Interviewer: The target is the probable transcription termination protein NusA from Halobacterium salinarum: MTIRLSDEARQLIAVFETETDATAVDCLPDDDRVVYVVTAGEMGAAIGDGGSRVDALEATLGRSVVLVEDAPTAEGFVANALSPAAVYNVTVSENDTTVAYAEVAHEDKGVAIGADGTNIETAKELAARHFDIDDIQLT

The starting minibinder is: RKVSIFFRDFFNEIAYFIRRSGPRATPERVIDYIRFRAKMEPGLEVLSYENNIAVLRYRDEEVVIRLKNGSFEVIR

Backbone model:
Amino acid sequence: MTIRLSDEARQLIAVFETETDATAVDCLPDDDRVVYVVTAGEMGAAIGDGGSRVDALEATLGRSVVLVEDAPTAEGFVANALSPAAVYNVTVSENDTTVAYAEVAHEDKGVAIGADGTNIETAKELAARHFDIDDIQLT
Amino acid sequence: RKVSIFFRDFFNEIAYFIRRSGPRATPERVIDYIRFRAKMEPGLEVLSYENNIAVLRYRDEEVVIRLKNGSFEVIR
Repeated sequence: MTIRLSDEARQLIAVFETETDATAVDCLPDDDRVVYVVTAGEMGAAIGDGGSRVDALEATLGRSVVLVEDAPTAEGFVANALSPAAVYNVTVSENDTTVAYAEVAHEDKGVAIGADGTNIETAKELAARHFDIDDIQLT
Repeated sequence: RKVSIFFRDFFNEIAYFIRRSGPRATPERVIDYIRFRAKMEPGLEVLSYENNIAVLRYRDEEVVIRLKNGSFEVIR
């Protein structure tokens, strides 16, 4: 057990689990959004029909919500974290540092990075927390 | 006809991917997402994809969906 949750993250997870039929393993509160790592296999329940549960959660929190599905492998996790970018493959190199190389459609590199780098910075933080990955590089 | 919990939830996930993709939610982007999920999900397969119609199988259950710009529909 290496994931440490702040008091705010714990409270936000409690709200998530109250508002949805799903559980979250992590939460990153940000200035204008909250990112949840959703227990593997529970994304559909968390989203609800037509995104209705995400909509309700956003209304309760007053911030946008991003859901990232947990995965049993580093490769799957990194691909999930870079959604909605089209990720064709992820390769993890374990030399002096651990780097995930994500093969992303050329036209989707901007989507993977996100406004002001927010998407890829969030993905890097989650990958470090959950899989001890030091960096993500788009290829 | 009623689908399994797996496909009900997976359809919600496809809809969420489309929502996050916005105006770029073309059939090509959606099938790429589905293929990636099949790569990572034991038991999920894309059996065929032609004319924006995908035949998917999870274990012993098959569904047929039609992909459109910004949406999809279950046809069987």

Designer: Every structure and binding outcome here is computed, and none is measured.

Interviewer: The first mutant is E13K+M40Q. Binder E13 rests against target M43, near the like-charged E69, while binder M40 grazes target G76. Is this a stronger binder?

Designer: Yes, it is predicted to be stronger, and both mutations carry forward. K13 keeps the M43 contact and forms a salt bridge with E69, while Q40 still grazes G76. Binder R19 also meets target V54, and binder R37 hydrogen-bonds to target N80. Turning repulsion into attraction plausibly helps, though neither mutation is tested alone.

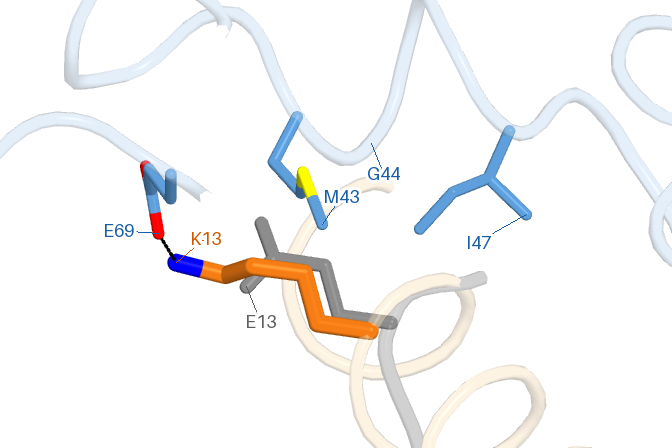
E13K is shown near target M43, G44, I47 and E69, with the old side chain gray, the new one orange and target residues blue. The close-ups each come from a single predicted structure, whose polar contacts are dashed; only those that persist from model to model count as bonds in the text.

Interviewer: Binder F36, in the second helix, lies against target A79 and Y88. Would F36Y bind better or worse than the best design so far?

Designer: Slightly worse in the prediction, so F36 stays. Tyrosine keeps both contacts and adds target V87. Other contacts appear elsewhere, but binder R37 loses its hydrogen bond to target N80. These changes don't clearly explain the dip.

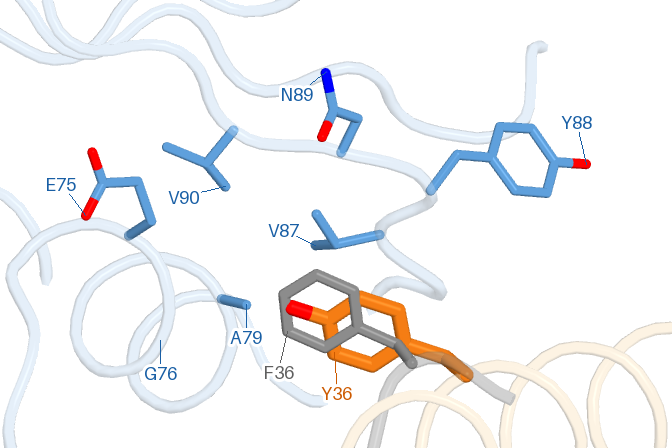
F36Y is shown with target residues including A79, V87 and Y88.

Interviewer: Binder D9, in the first helix, touches target G44, and binder S48, on a strand, has no stable partner. D9R+F36N+S48K: good idea or bad for binding?

Designer: A modestly good idea: predicted affinity rises slightly, and all three are kept. R9 touches target G44 and A45, N36 gives up the phenylalanine's contacts, and K48 has no steady partner. Binder R8 now meets target D49, and binder N12 hydrogen-bonds to the backbone of target G48. The aromatic ring seems dispensable, but no single mutation can take the credit.

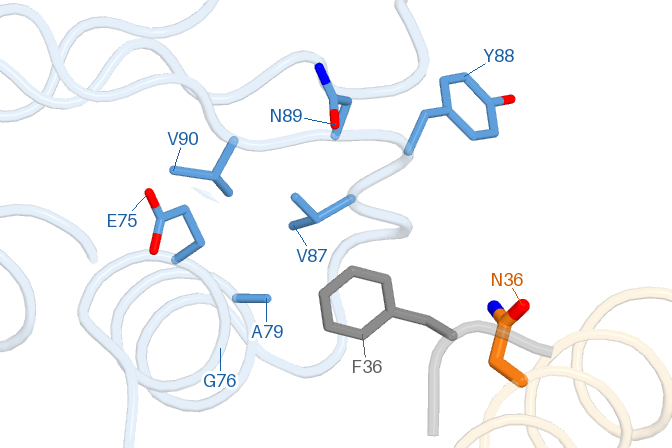
F36N is shown with target residues including A79, V87 and Y88.

Interviewer: Binder K13 now touches target M43, binder R37 pairs with target E69, and binder loop residue G70 makes no lasting contact. Does K13D+R37K+G70M improve affinity?

Designer: No, predicted affinity drops sharply, and the mutant is discarded. The modelled complex is too uncertain to read contacts from. Aspartate near target E69 may be repelled, although the other mutations could contribute.

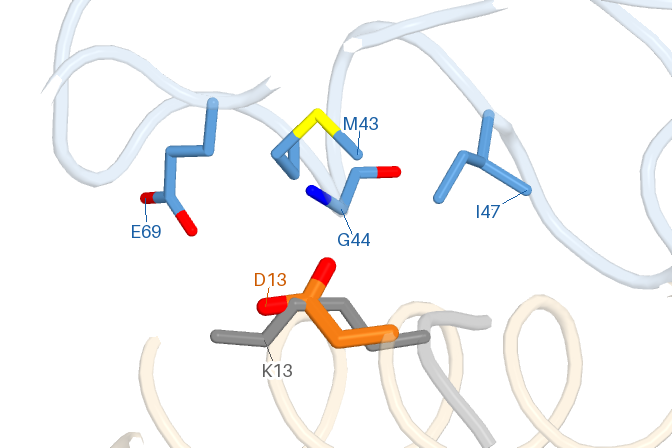
K13D is shown with target M43, G44, I47 and E69.

Interviewer: Binder N12 nestles against target I47 and hydrogen-bonds to the backbones of G44 and G48. Binder R29 bonds to the backbone of target P84 and pairs with D108. Is N12K+R29K worth pursuing?

Designer: No, it is predicted to bind far worse. K12 forms a salt bridge with target D49 and K29 keeps the one with D108, but those backbone hydrogen bonds and the I47 contact disappear. Lysine probably cannot reproduce the original hydrogen-bond geometry, and new bonds elsewhere don't appear to compensate. Either mutation could be responsible.

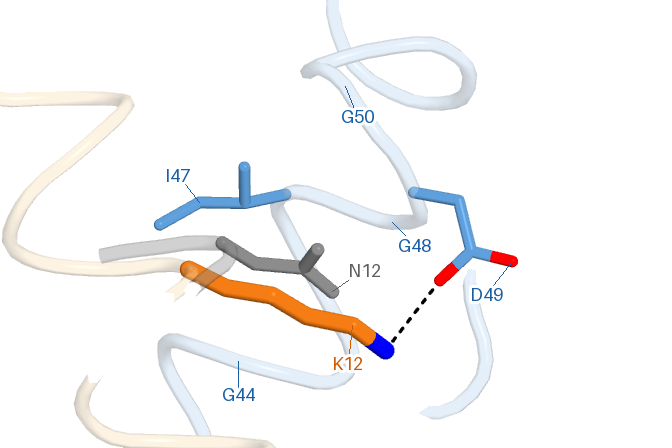
N12K is shown with target G44, I47, G48, D49 and G50.

Interviewer: Binder R37, in the second helix, still has its salt bridge with target E69. Is the R37H mutant a stronger binder?

Designer: Yes, stronger by prediction, and it becomes the best design so far. H37 has no stable target contact, so its own interactions don't explain the gain. Binder K13 pairs with E69 again in this design, which hints that arginine was competing for that partner.

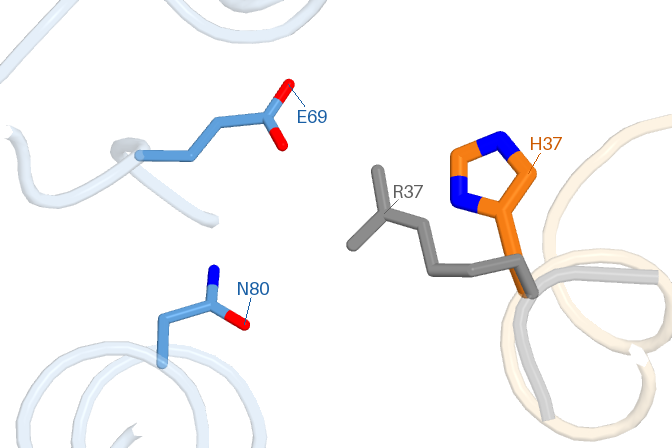
R37H is shown with target E69 and N80.

Interviewer: Binder K13 touches target M43 and pairs with E69, while binder I31 and E45 have no regular target partners. Would K13D+I31A+E45K bind better or worse?

Designer: Far worse, the prediction says, with no reliable placement on the target. Aspartate facing E69 is again a suspect. Shrinking I31 could also disturb the binder's fold, so the cause isn't isolated.

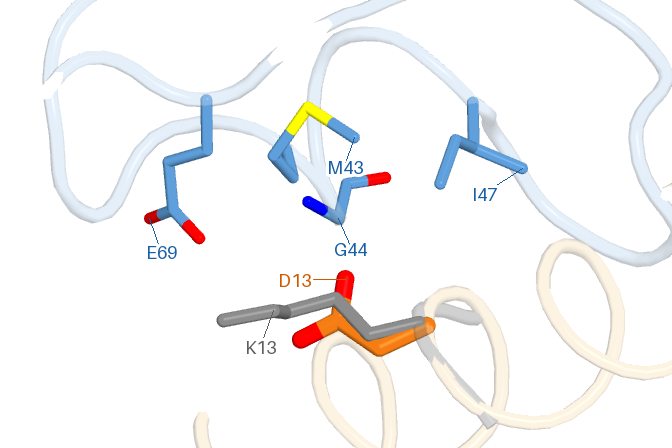
K13D is shown beside target M43, G44, I47 and E69.

Interviewer: Binder loop residue R24 hydrogen-bonds to the backbone of target E107, pairs with D108 and leans on V111. R24F: good idea or bad?

Designer: Neither, really. Predicted binding holds steady, and R24 stays. Phenylalanine keeps only the V111 contact. Arginine's polar interactions here may add little, perhaps because water competes for them.

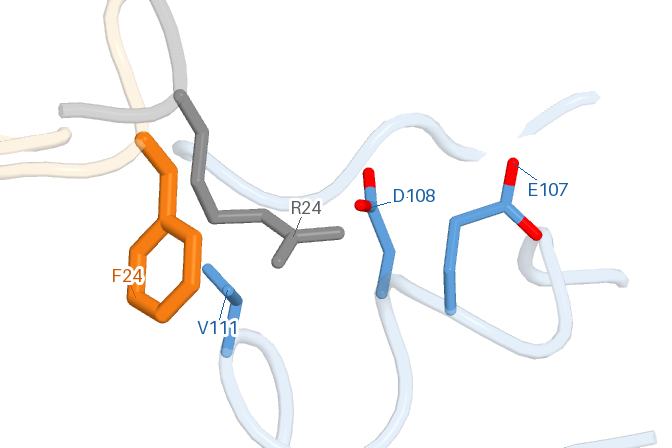
R24F is shown with target E107, D108 and V111.

Interviewer: In the binder's first helix, K13 contacts target M43 and E69, R19 touches target V54 and pairs with D55 and E58, and S21 brushes target P84. Does K13F+R19K+S21N improve affinity?

Designer: No, computed affinity falls steeply, and no dependable bound arrangement emerges. Phenylalanine cannot form a salt bridge with E69, and lysine may span two carboxylates less well than arginine. Both explanations remain inferences.

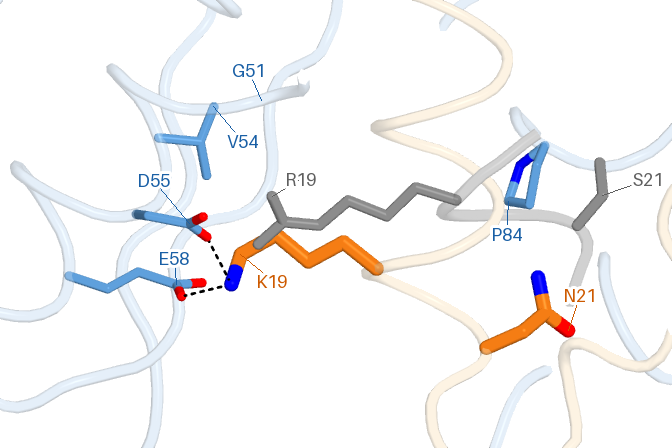
R19K and S21N are shown with target G51, V54, D55, E58 and P84.

Interviewer: Binder N12 sits against target G44, I47 and G48, hydrogen-bonding to both glycine backbones. Is N12D worth pursuing?

Designer: No, it is expected to bind far worse, and its position on the target becomes uncertain. Aspartate is about the size of asparagine, but its side chain cannot donate hydrogen bonds, and it brings negative charge near target D49. Together with the lysine mutant, this suggests the site suits a compact, neutral amide.

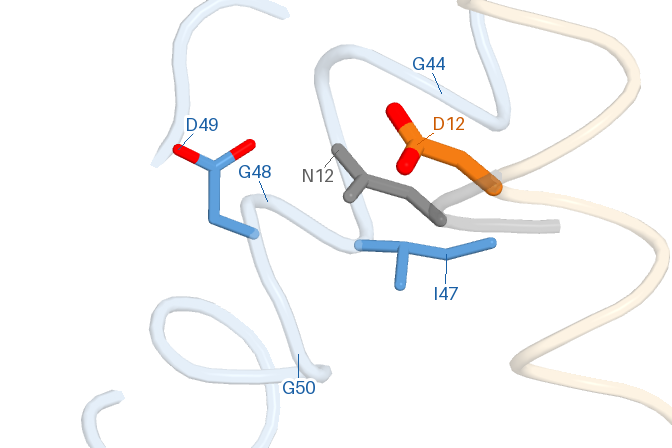
N12D is shown with target G44, I47, G48, D49 and G50.

Interviewer: Binder R9 lies across target G44 and A45 and forms a salt bridge with D21. Is the R9V mutant a stronger binder?

Designer: No, it is predicted to be much weaker. Valine only skims G44. Binder K13 also loses target M43 and E69, and binder R8 loses its salt bridge with target D49. Since the earlier aspartate is tolerated here, losing positive charge is unlikely to be the whole explanation. Valine's branched shape suits helices poorly and may unsettle this stretch.

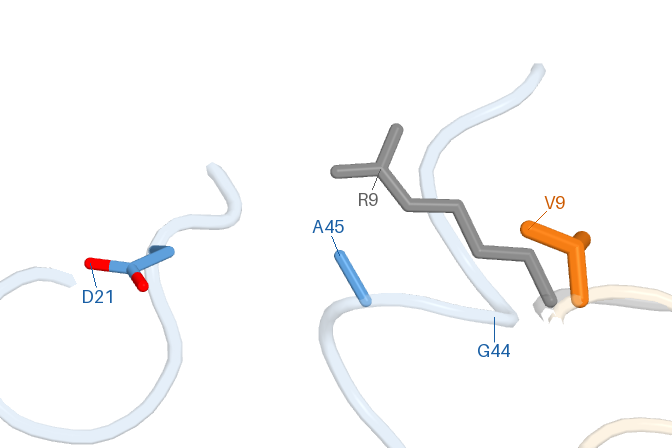
R9V is shown with target D21, G44 and A45.

Interviewer: Binder D32 and H37, both in the second helix, have no consistent target contacts. Would D32Q+H37K bind better or worse than the best design so far?

Designer: Far better, as modelled, and both mutations carry forward. Q32 settles against target A86, V87 and Y88 and hydrogen-bonds to the V87 backbone. K37 pairs with target E69 and hydrogen-bonds to N80, while binder K13 keeps its own bridge to E69. Binder N36 and Q40 gain hydrogen bonds to target V87 and N80, respectively. Fuller engagement of the second helix probably explains the gain, though each mutation's share is unknown.

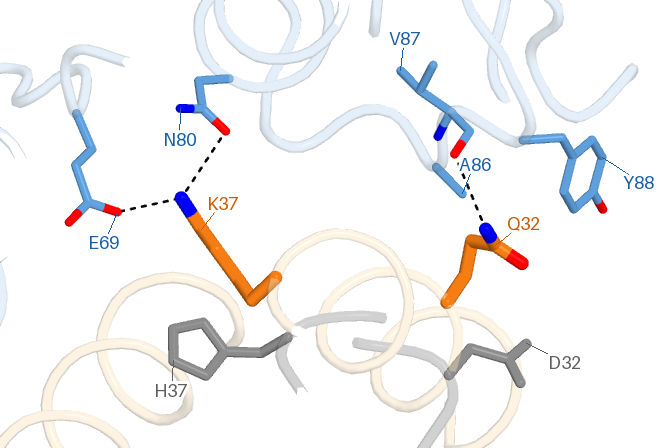
D32Q and H37K are shown with target E69, N80, A86, V87 and Y88.

Interviewer: Binder K13 and K37 now share target E69, with K13 also touching target M43 and G44, and K37 bonding to target N80. Binder R19 bridges target D55 and E58. K13E+R19K+K37R: good idea or bad?

Designer: Bad idea; predicted binding drops a long way. E13 keeps its packing and bonds to the G44 backbone, but faces the negative E69. K19 retains only D55, and R37 only E69. Binder N12 also loses its hold on target G44 and I47. Repulsion and a thinner polar network are likely contributors.

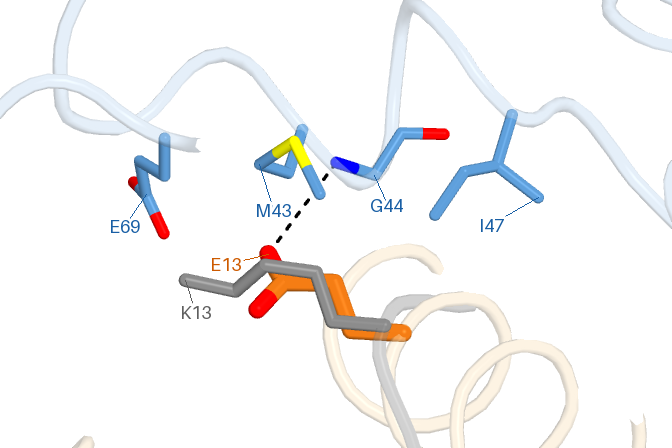
K13E is shown with target M43, G44, I47 and E69.

Interviewer: Binder R8 pairs with target D49, and binder K13 and K37 still flank target E69. Is R8H+K13Y+K37N worth pursuing?

Designer: No, its predicted binding is far worse, with no trustworthy complex to inspect. Each mutation removes a positive charge facing an acidic target residue, which plausibly accounts for the loss, but their effects can't be separated.

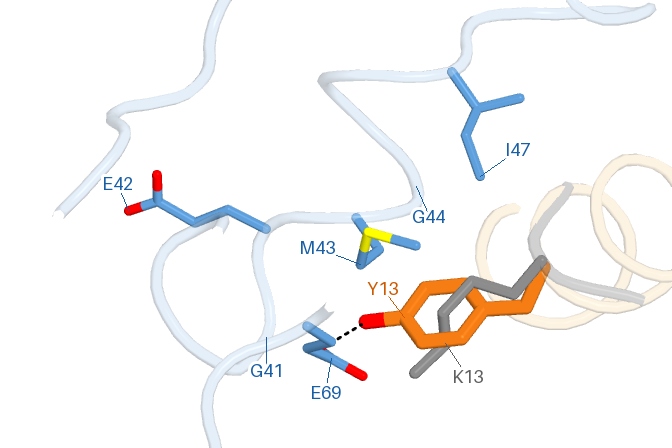
K13Y is shown with target residues including M43, G44, I47 and E69.

Interviewer: Which design is best overall?

Designer: The one carrying D9R+E13K+D32Q+F36N+R37K+M40Q+S48K, which is predicted to bind far better than the start and has a confidently modelled interface. Its sequence is: RKVSIFFRRFFNKIAYFIRRSGPRATPERVIQYIRNKAKQEPGLEVLKYENNIAVLRYRDEEVVIRLKNGSFEVIR

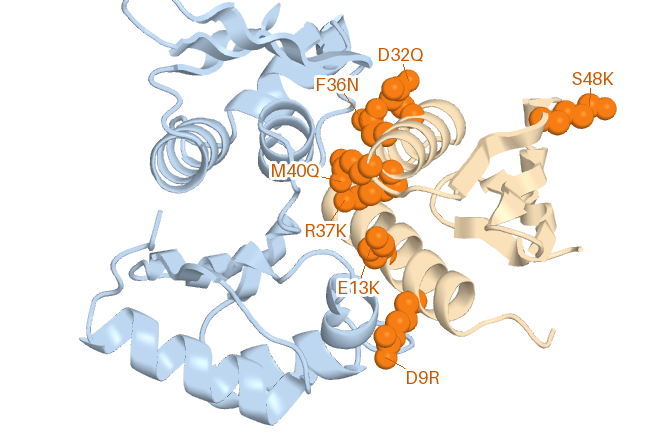
The final complex is shown with the target pale blue, the binder pale orange and side chains that differ from the start as orange spheres.

Interviewer: What does this target want from a binder?

Designer: The predictions favor positive side chains facing its acidic residues: binder K13 and K37 at target E69, R8 at target D49, R19 at target D55 and E58, and R29 at target D108. They also favor neutral amides that hydrogen-bond to its backbone, with binder N12 at target G44, and binder Q32 and N36 at target V87.

For packing, binder R9 covers target G44 and A45. Binder Y16 lies against target M43, I47 and L67, and binder F17 and R20 against target P84, although those three positions are never varied. Binder position 24 tolerates either arginine or phenylalanine.

The predictions most directly disfavor aspartate at binder position 12 and valine at 9. Every mutant that replaces K13 with an acidic or aromatic residue also fares far worse, though always alongside other mutations. Lysine at 12, 19 or 29 deserves similar caution, since it appears only in poorly performing combinations and a salt bridge may not make up for lost hydrogen bonds.